Q: The site on ribonuclease VapC from Planctomycetota is mostly helical, and mixes greasy side chains with charged and amide groups. How can a nanobody cover the former while satisfying the latter?

The target sequence is MSDVVVDSSVVAKWFAPEPNSVKARRLLKDVPAAGDRLVILDLAFAEVANAIWNKHRRKLMTRAEAEGSIANLLNSPLHAESAARLLKSAFEIAVKYDRAVYDAMFVALAHDLGIKGVTADEPLYNTTHADFPQIMLLRNWP

The starting nanobody is EVQLVESGGGLVQAGGSLRLSCVASGIDLEDEFLAWYRQPPGNERDWVATIIVDVTAYADSVKGRFTVSRDNAKNTLYLQMNSLEPEDTATYYCWDLFHNIWGQGTLVTVSS

Predicted structure:
């Protein structure tokens, strides 16, 4: 097993009872256990925090519960990469595949590092995986 | 039916230690998002510690003194509490995020 890039769609499932959350937790277990790293864009921390905040806003989580989730996110074995260094390549991908730049940054990161990228975003996978075979759907994680 | 049952609370002098247990039935704790919370008398429930898989996090007030752990063979979550202070006096609860289930609580009283 090698290092694996994950996006916010995967990490957010650690903190919510959603489809494929078991697979997302399996990623958190398996990759570090193999001695490898989970790699994420620095901007994705804000995206996950926003998902947690939205659960709190919707009364699905108390403030104390949300604070615990944020603390756990910050202690998670996630190796952050700078989104800014990928901006040019991410923009080119966004234009080619008609996707938002922040979605394209995930693809750009996996491509730049030459490693597997796991996402729960099925439309992103469907539009990009033919040219970026390292992109995998979370539901297909073993 | 999923149930969480806390135990191990009691009266202890400041500087002492206690180990709380949270035994689960109806679920396996191995891959769950689990937490300890506490409710001081007359106050809201405060976060103490979380564990998901092997990732732990602690509230600043307990960091270095409390340790959360899990024994999968006994399906039990633990909270080891050392160097207890009177402000640690509270009812302690365990919580499972994905099932949104709480235990009944166990009272810890730390005397000065």
């Amino acid at each position: 097993m090698s290092d694996v890039v994950v996006d916010s769609s995967v990490v957010a499932k650690w903190f919510a009872p959603e489809p494929n959350s078991v697979k997302a937790r399996r990623l958190l277990k398996d990759v570090p256990a193999a001695g490898d790293r989970l790699v994420i864009l620095d901007l994705a921390f804000a995206e996950v925090a926003n998902a947690i905040w939205n659960k709190h806003r919707r009364k699905l989580m108390t403030r104390a519960e949300a604070e615990g989730s944020i603390a756990n996110l910050l202690n998670s074995p996630l190796h952050a990469e700078s989104a800014a260094r990928l901006l040019k390549s991410a923009f080119e991908i966004a234009v080619k595949y008609d996707r938002a730049v922040y979605d394209a940054m995930f693809v750009a990161l996996a491509h730049d590092l030459g490693i597997k990228g796991v996402t729960a975003d099925e439309p992103l996978y469907n539009t990009t995986h033919a040219d970026f075979p390292q992109i995998m759907l979370l539901r297909n994680w073993p | 039916e999923v149930q969480l049952v806390e135990s191990g609370g009691g009266l202890v002098q400041a500087g002492g230690s206690l180990r709380l247990s949270c035994v689960a039935s109806g679920i396996d704790l191995e891959d769950e998002f689990l937490a300890w919370y506490r409710q001081p008398p007359g106050n809201e429930r405060d976060w103490v510690a979380t564990i998901i898989v092997d990732v732990t996090a602690y509230a600043d007030s307990v960091k270095g003194r409390f340790t959360v752990s899990r024994d999968n063979a006994k399906n039990t979550l633990y909270l080891q509490m050392n160097s207890l202070e009177p402000e640690d006096t509270a009812t302690y609860y365990c919580w499972d995020l994905f099932h949104n289930i709480w235990g009944q609580g166990t009272l810890v009283t730390v005397s000065s």

A: Every structure and outcome here comes from computer prediction, not experiment. Numbering is sequential along each chain, not by an antibody scheme. Initially the binder's CDR1 loop pairs acidic residues with target K29, CDR2 lies along target L28 and N72 to P77, and CDR3 covers target W14 to P17. Each mutant is compared with the template, the best design so far.

Q: If we swap in D31A+L97V, does the binder hold on any differently?

A: Not really; predicted binding is about the same, so the template stays. In CDR1, A31 keeps the backbone hydrogen bond to target R25 but loses the salt bridge to K29. In CDR3, V97 leaves target F15 and A16 for E65. The edits' separate effects are unknown.

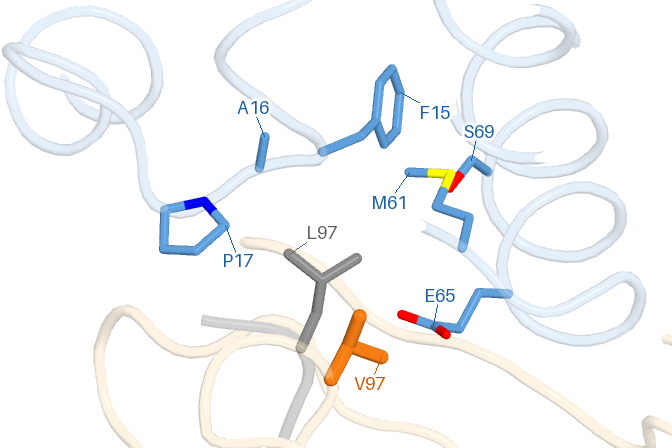
L97V near target F15, A16 and E65, with the old side chain gray, the new one orange and target residues blue. In every panel, a dashed line is a polar contact in that particular model; the discussion ignores those that don't recur across predictions.

Q: Is A57R going to bind worse?

A: Yes, it is predicted to, and is dropped. A57 in CDR2 sits against target A71 and N72. Arginine has no reliable modelled placement, and may be too long for that space.

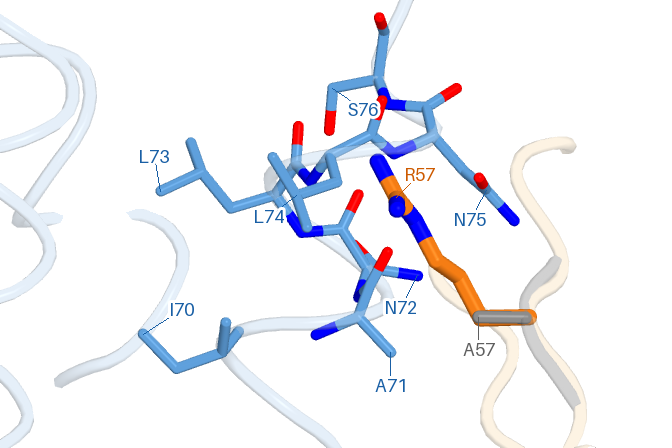
A57R laid onto the earlier pose, near target A71 and N72.

Q: How does L97K alter the interaction?

A: The predicted interaction is enhanced, and this becomes the template. Leucine touches target F15 and A16; lysine keeps only F15, while binder I52 shifts from target W14 and R25 toward F15 and N72. Lysine may help by combining a hydrocarbon stem with a polar tip.

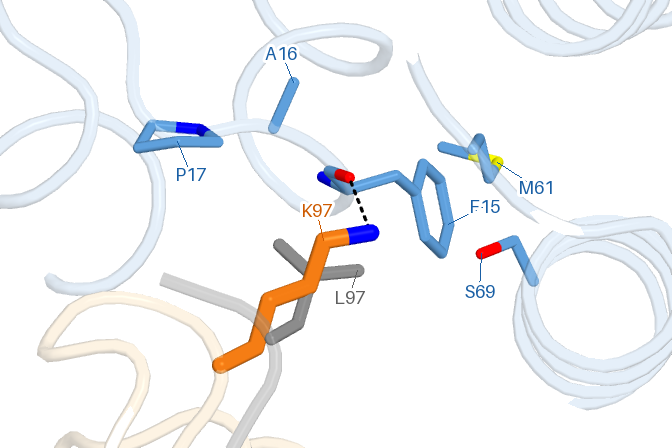
L97K beside target F15, A16 and S69.

Q: True or false: with V55I, the binder no longer binds as well as the template.

A: True, the prediction is weaker, and valine stays. V55 in CDR2 nestles among target L28, N72, N75 and S76, with a backbone hydrogen bond to N72. Isoleucine keeps all this and reaches P77, but binder F98 loses target S21. The extra carbon may nudge the binder out of position.

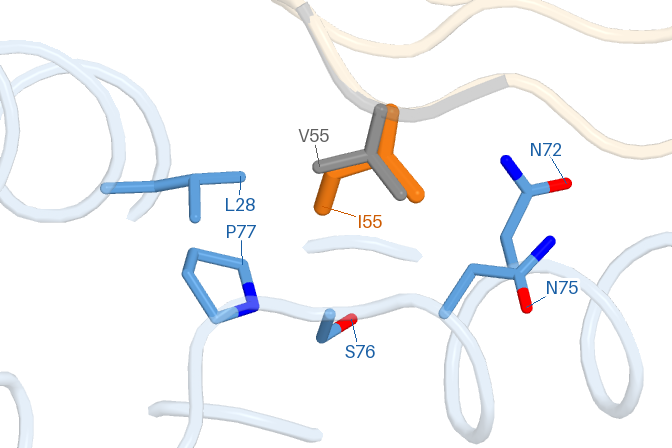
V55I among target L28, N72, N75 and P77.

Q: What would you expect from I52A+A57S?

A: Expect far weaker binding; the pair is discarded. These CDR2 positions touch target F15 and N72, and A71 and N72, respectively, but neither new residue can be placed with confidence. Lost hydrophobic bulk or a poorly accommodated hydroxyl could be responsible.

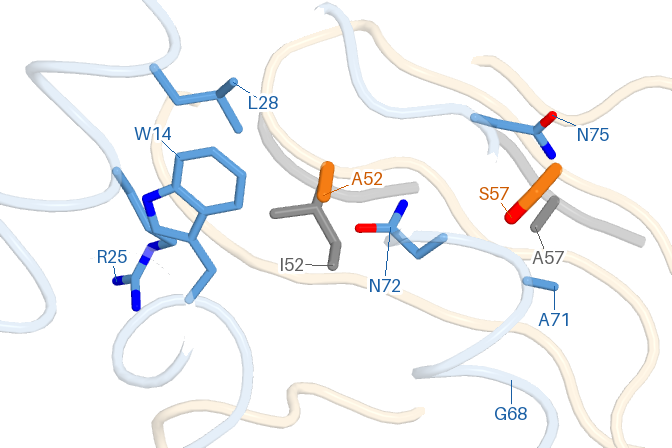
I52A+A57S near target L28, A71 and N72.

Q: Does V55T change the binder's grip?

A: Yes, the predicted grip loosens, so it is not kept. Threonine retains the backbone bond to target N72 and touches N75, but loses L28 and S76. Its shape resembles valine's, so both size and nonpolar character seem to matter here.

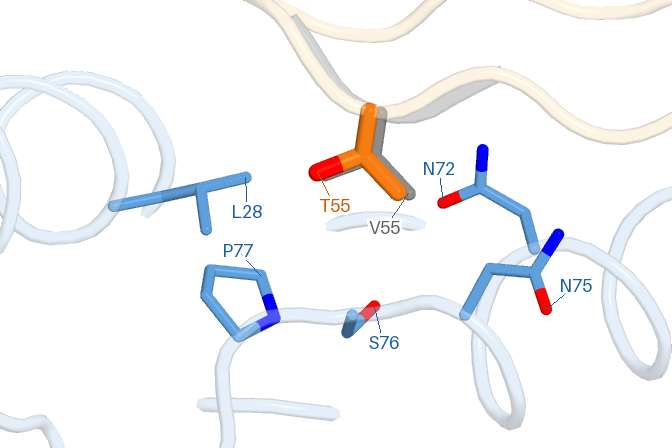
V55T near target L28, N72 and N75.

Q: Will D31Y+T56G bind worse?

A: No, about equally in the prediction, leaving the template unchanged. Y31 gives up the salt bridge to target K29 but lies across V22, R25, R26 and K29, perhaps trading charge pairing for surface coverage. G56 in CDR2 keeps the backbone hydrogen bond to target N75, which needs no side chain.

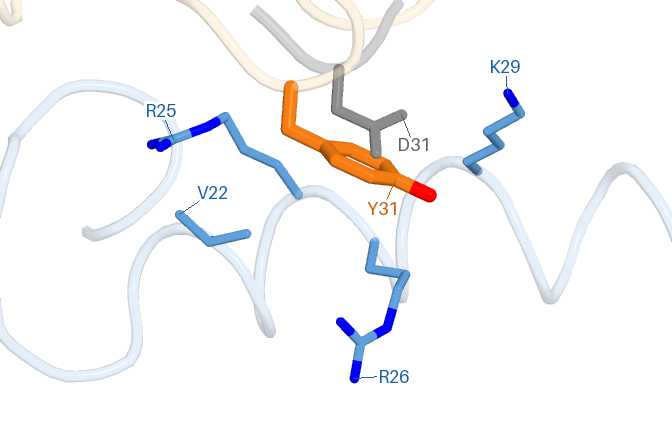
D31Y beside target V22, R25, R26 and K29.

Q: State how I52Y affects the interaction.

A: The computed interaction is greatly diminished, and isoleucine stays. I52 fits against target F15 and N72, whereas tyrosine's position is uncertain. Its ring is plausibly too bulky.

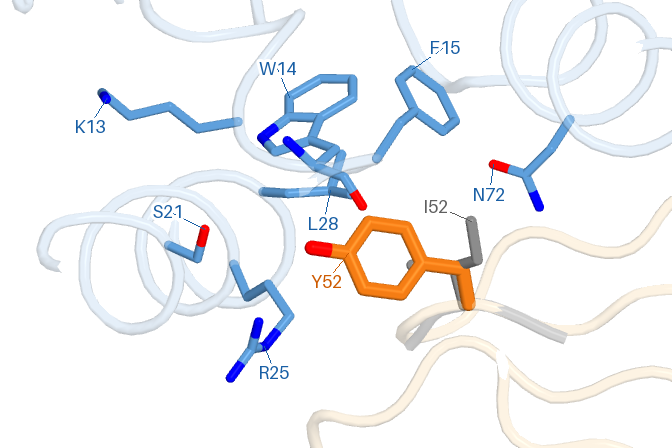
I52Y near target W14, F15 and N72.

Q: True or false: K97I binds less well than the template.

A: True, as modelled, so lysine remains. Isoleucine still touches target F15, and binder E32 gains a salt bridge to target R25. However, CDR2 loses contact with target F15 and L28, and its bond from T56 to target N75. Lysine now outperforms both leucine and isoleucine, suggesting that hydrophobicity alone serves this position less well.

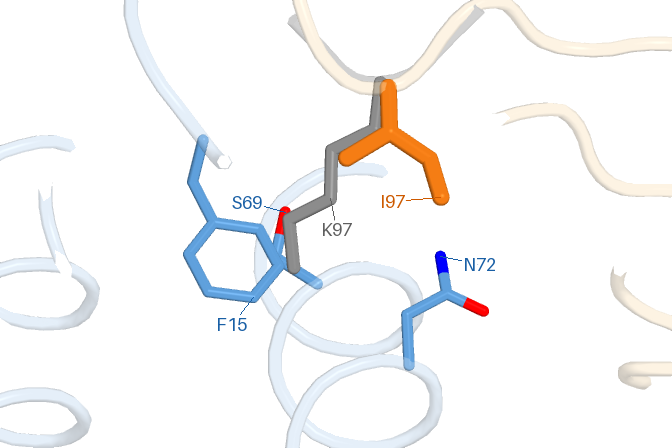
K97I near target F15, S69 and N72, with the old binder laid onto the new pose.

Q: What should we expect with D31E+T50H?

A: Expect stronger binding; both edits enter the template. The longer E31 forms salt bridges with target R26 and K29, where aspartate reaches only K29. In CDR2, T50 rests on target N72, while H50 hydrogen-bonds to it and touches E65 and G68. Both changes look useful, but neither can be credited alone.

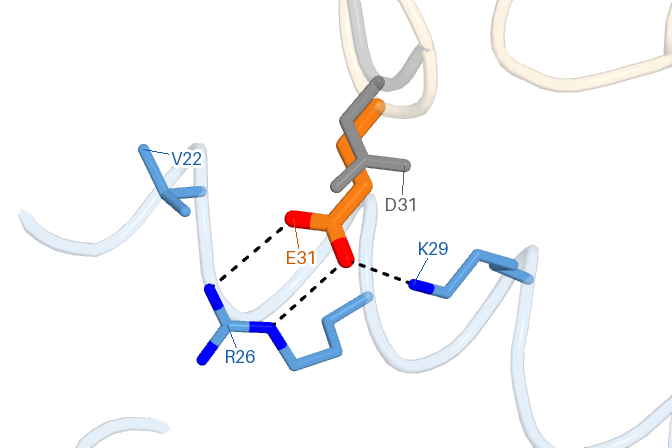
D31E beside target V22, R26 and K29.

Q: With T56K, does the binder hold on differently?

A: Not really; the prediction is similar, and threonine stays. Either residue contributes just the backbone bond to target N75, and the added charge finds no partner.

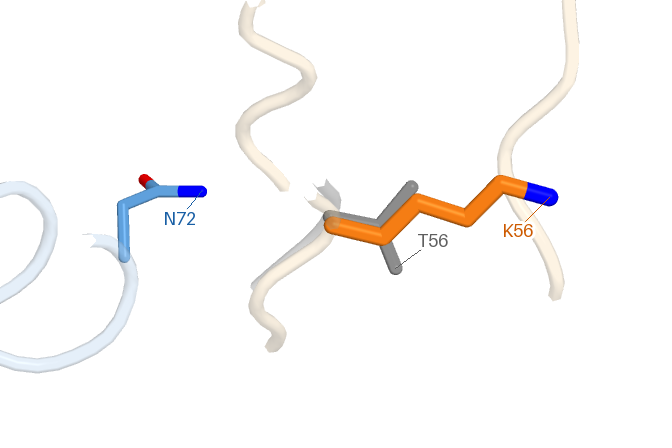
T56K near target N72.

Q: Is V53A going to bind worse?

A: Yes, by prediction, so it is set aside. V53 in CDR2 contacts target R25, L28 and K29. Alanine loses R25, and binder E31 loses its salt bridge to K29. Valine's branches may steady this whole corner.

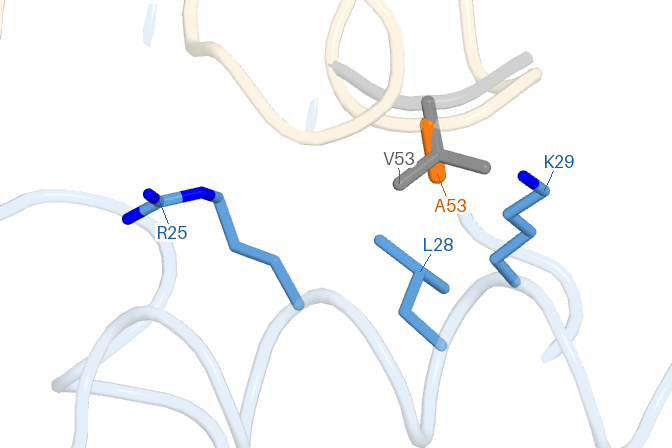
V53A against target R25, L28 and K29.

Q: How does A57R alter the interaction on the current template?

A: The predicted interaction is greatly diminished, and alanine stays. Arginine again finds no dependable position where alanine meets target A71 and N72, reinforcing the inference that room is scarce.

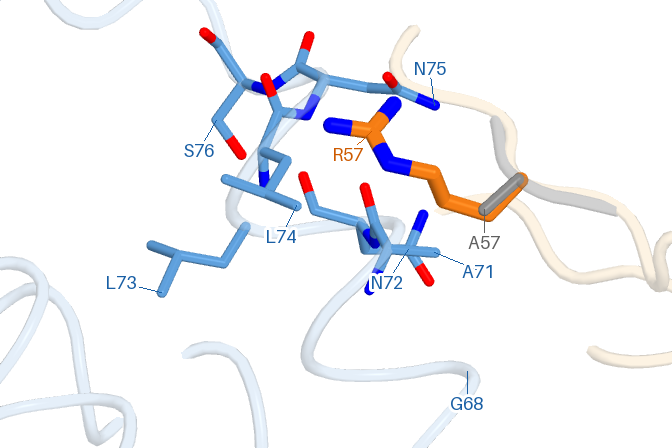
A57R laid onto the earlier pose, near target A71, N72 and N75.

Q: True or false: F33Y+T56I falls short of the template.

A: False; it is predicted to bind about as well, and the template stands. In CDR1, Y33 keeps phenylalanine's contact with target F15 and adds W14. I56 preserves the backbone bond to target N75. Small gains and losses elsewhere may cancel.

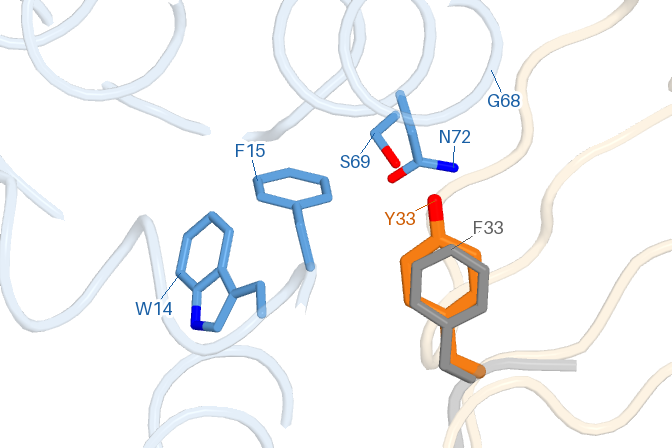
F33Y near target W14, F15 and N72.

Q: What would you expect from F33E?

A: Expect far weaker binding, so phenylalanine stays. Its ring rests on target F15, whereas glutamate only grazes W14, F15 and S69. A new hydrogen bond from binder K97 to target S69 does not compensate. This aromatic patch probably favors a ring over a charge.

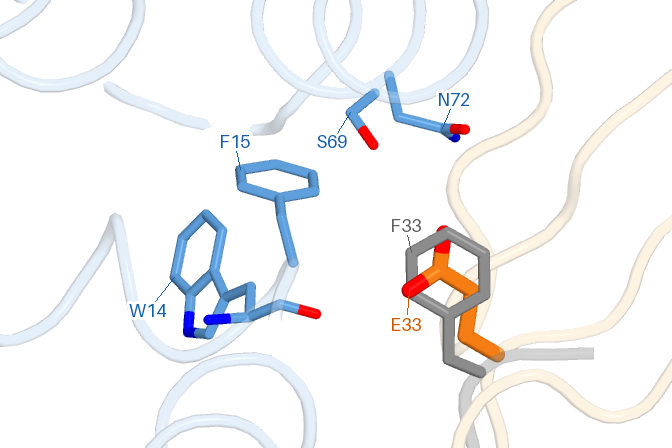
F33E near target W14, F15 and S69.

Q: Does swapping in F98S change the hold?

A: Not appreciably in the model, and the template is retained. F98 in CDR3 spreads over target W14 to P17, S21 and R25. Serine replaces all that with a hydrogen bond to R25, and binder K97 loses the hydrogen bond it makes to target F15's backbone in this template. The contacts do not explain why this costs so little.

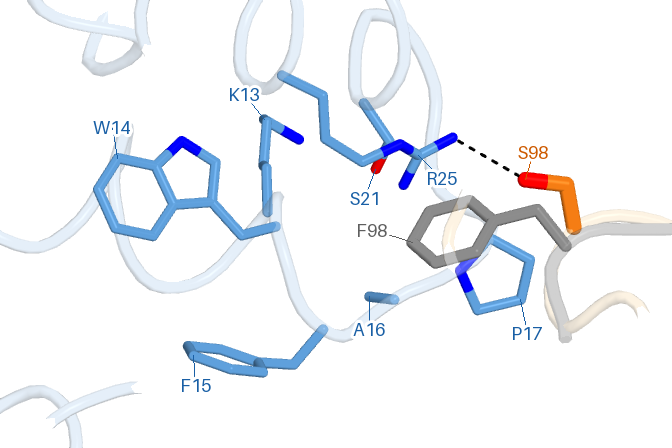
F98S near target W14, P17 and R25.

Q: Will F98Y bind worse?

A: Yes, predicted binding falls, and it is dropped. Tyrosine touches target P17, V22 and R25 but leaves W14, F15, A16 and S21, and binder K97 again loses its bond. Since serine is tolerated, lost contacts alone cannot be the reason; the larger side chain may fit awkwardly.

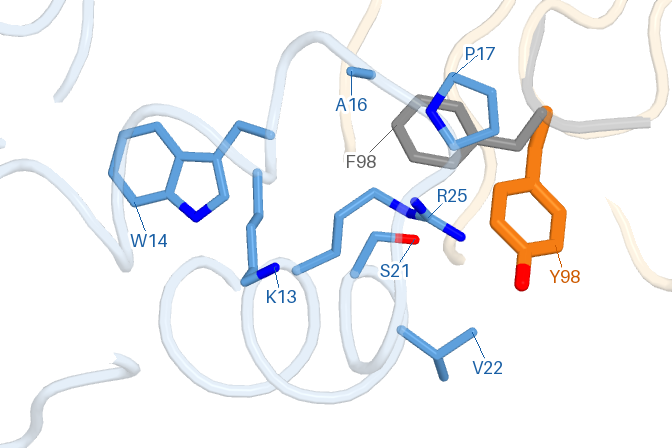
F98Y near target P17, V22 and R25.

Q: State how T56V alters the interaction.

A: The predicted interaction is enhanced, and this becomes the template. Valine keeps the same backbone bond to target N75. Binder framework residue W47 gains contact with target A71, while binder K97 loses a salt bridge to target E65. These changes do not clearly explain the gain.

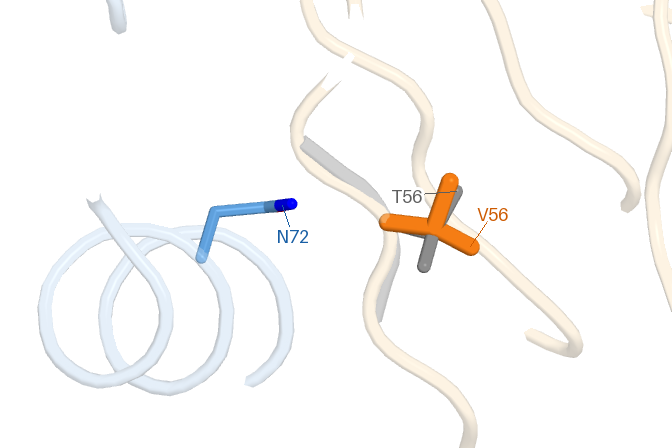
T56V near target N72.

Q: Which design comes out best overall?

A: The one carrying D31E+T50H+T56V+L97K. It has a confidently modelled interface and is predicted to bind far better than the start.

Its sequence is EVQLVESGGGLVQAGGSLRLSCVASGIDLEEEFLAWYRQPPGNERDWVAHIIVDVVAYADSVKGRFTVSRDNAKNTLYLQMNSLEPEDTATYYCWDKFHNIWGQGTLVTVSS

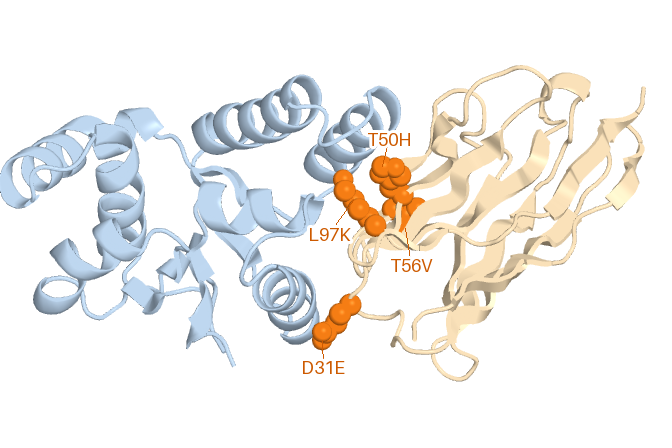
The final complex, with the target pale blue, the binder pale orange and the changed side chains as orange spheres.

Q: What does this target want from a binder?

A: The predictions favor a closely fitted, nonpolar CDR2: isoleucine at 52 against target F15 and N72, valines at 53 and 55 around target L28, and alanine at 57 against target A71. Backbone hydrogen bonds from binder 55 and 56 engage target N72 and N75. Position 56 tolerates varied side chains, with valine doing best.

Around target F15, they favor an aromatic ring at binder 33 and lysine at 97. Binder E31, facing target R26 and K29, and H50, bonding to target N72, are favored as a pair. Binder 98 accepts phenylalanine or serine.

They argue against arginine at binder 57, tyrosine at 52 or 98, glutamate at 33, isoleucine at 97, shrinking 53, and making 55 larger or more polar.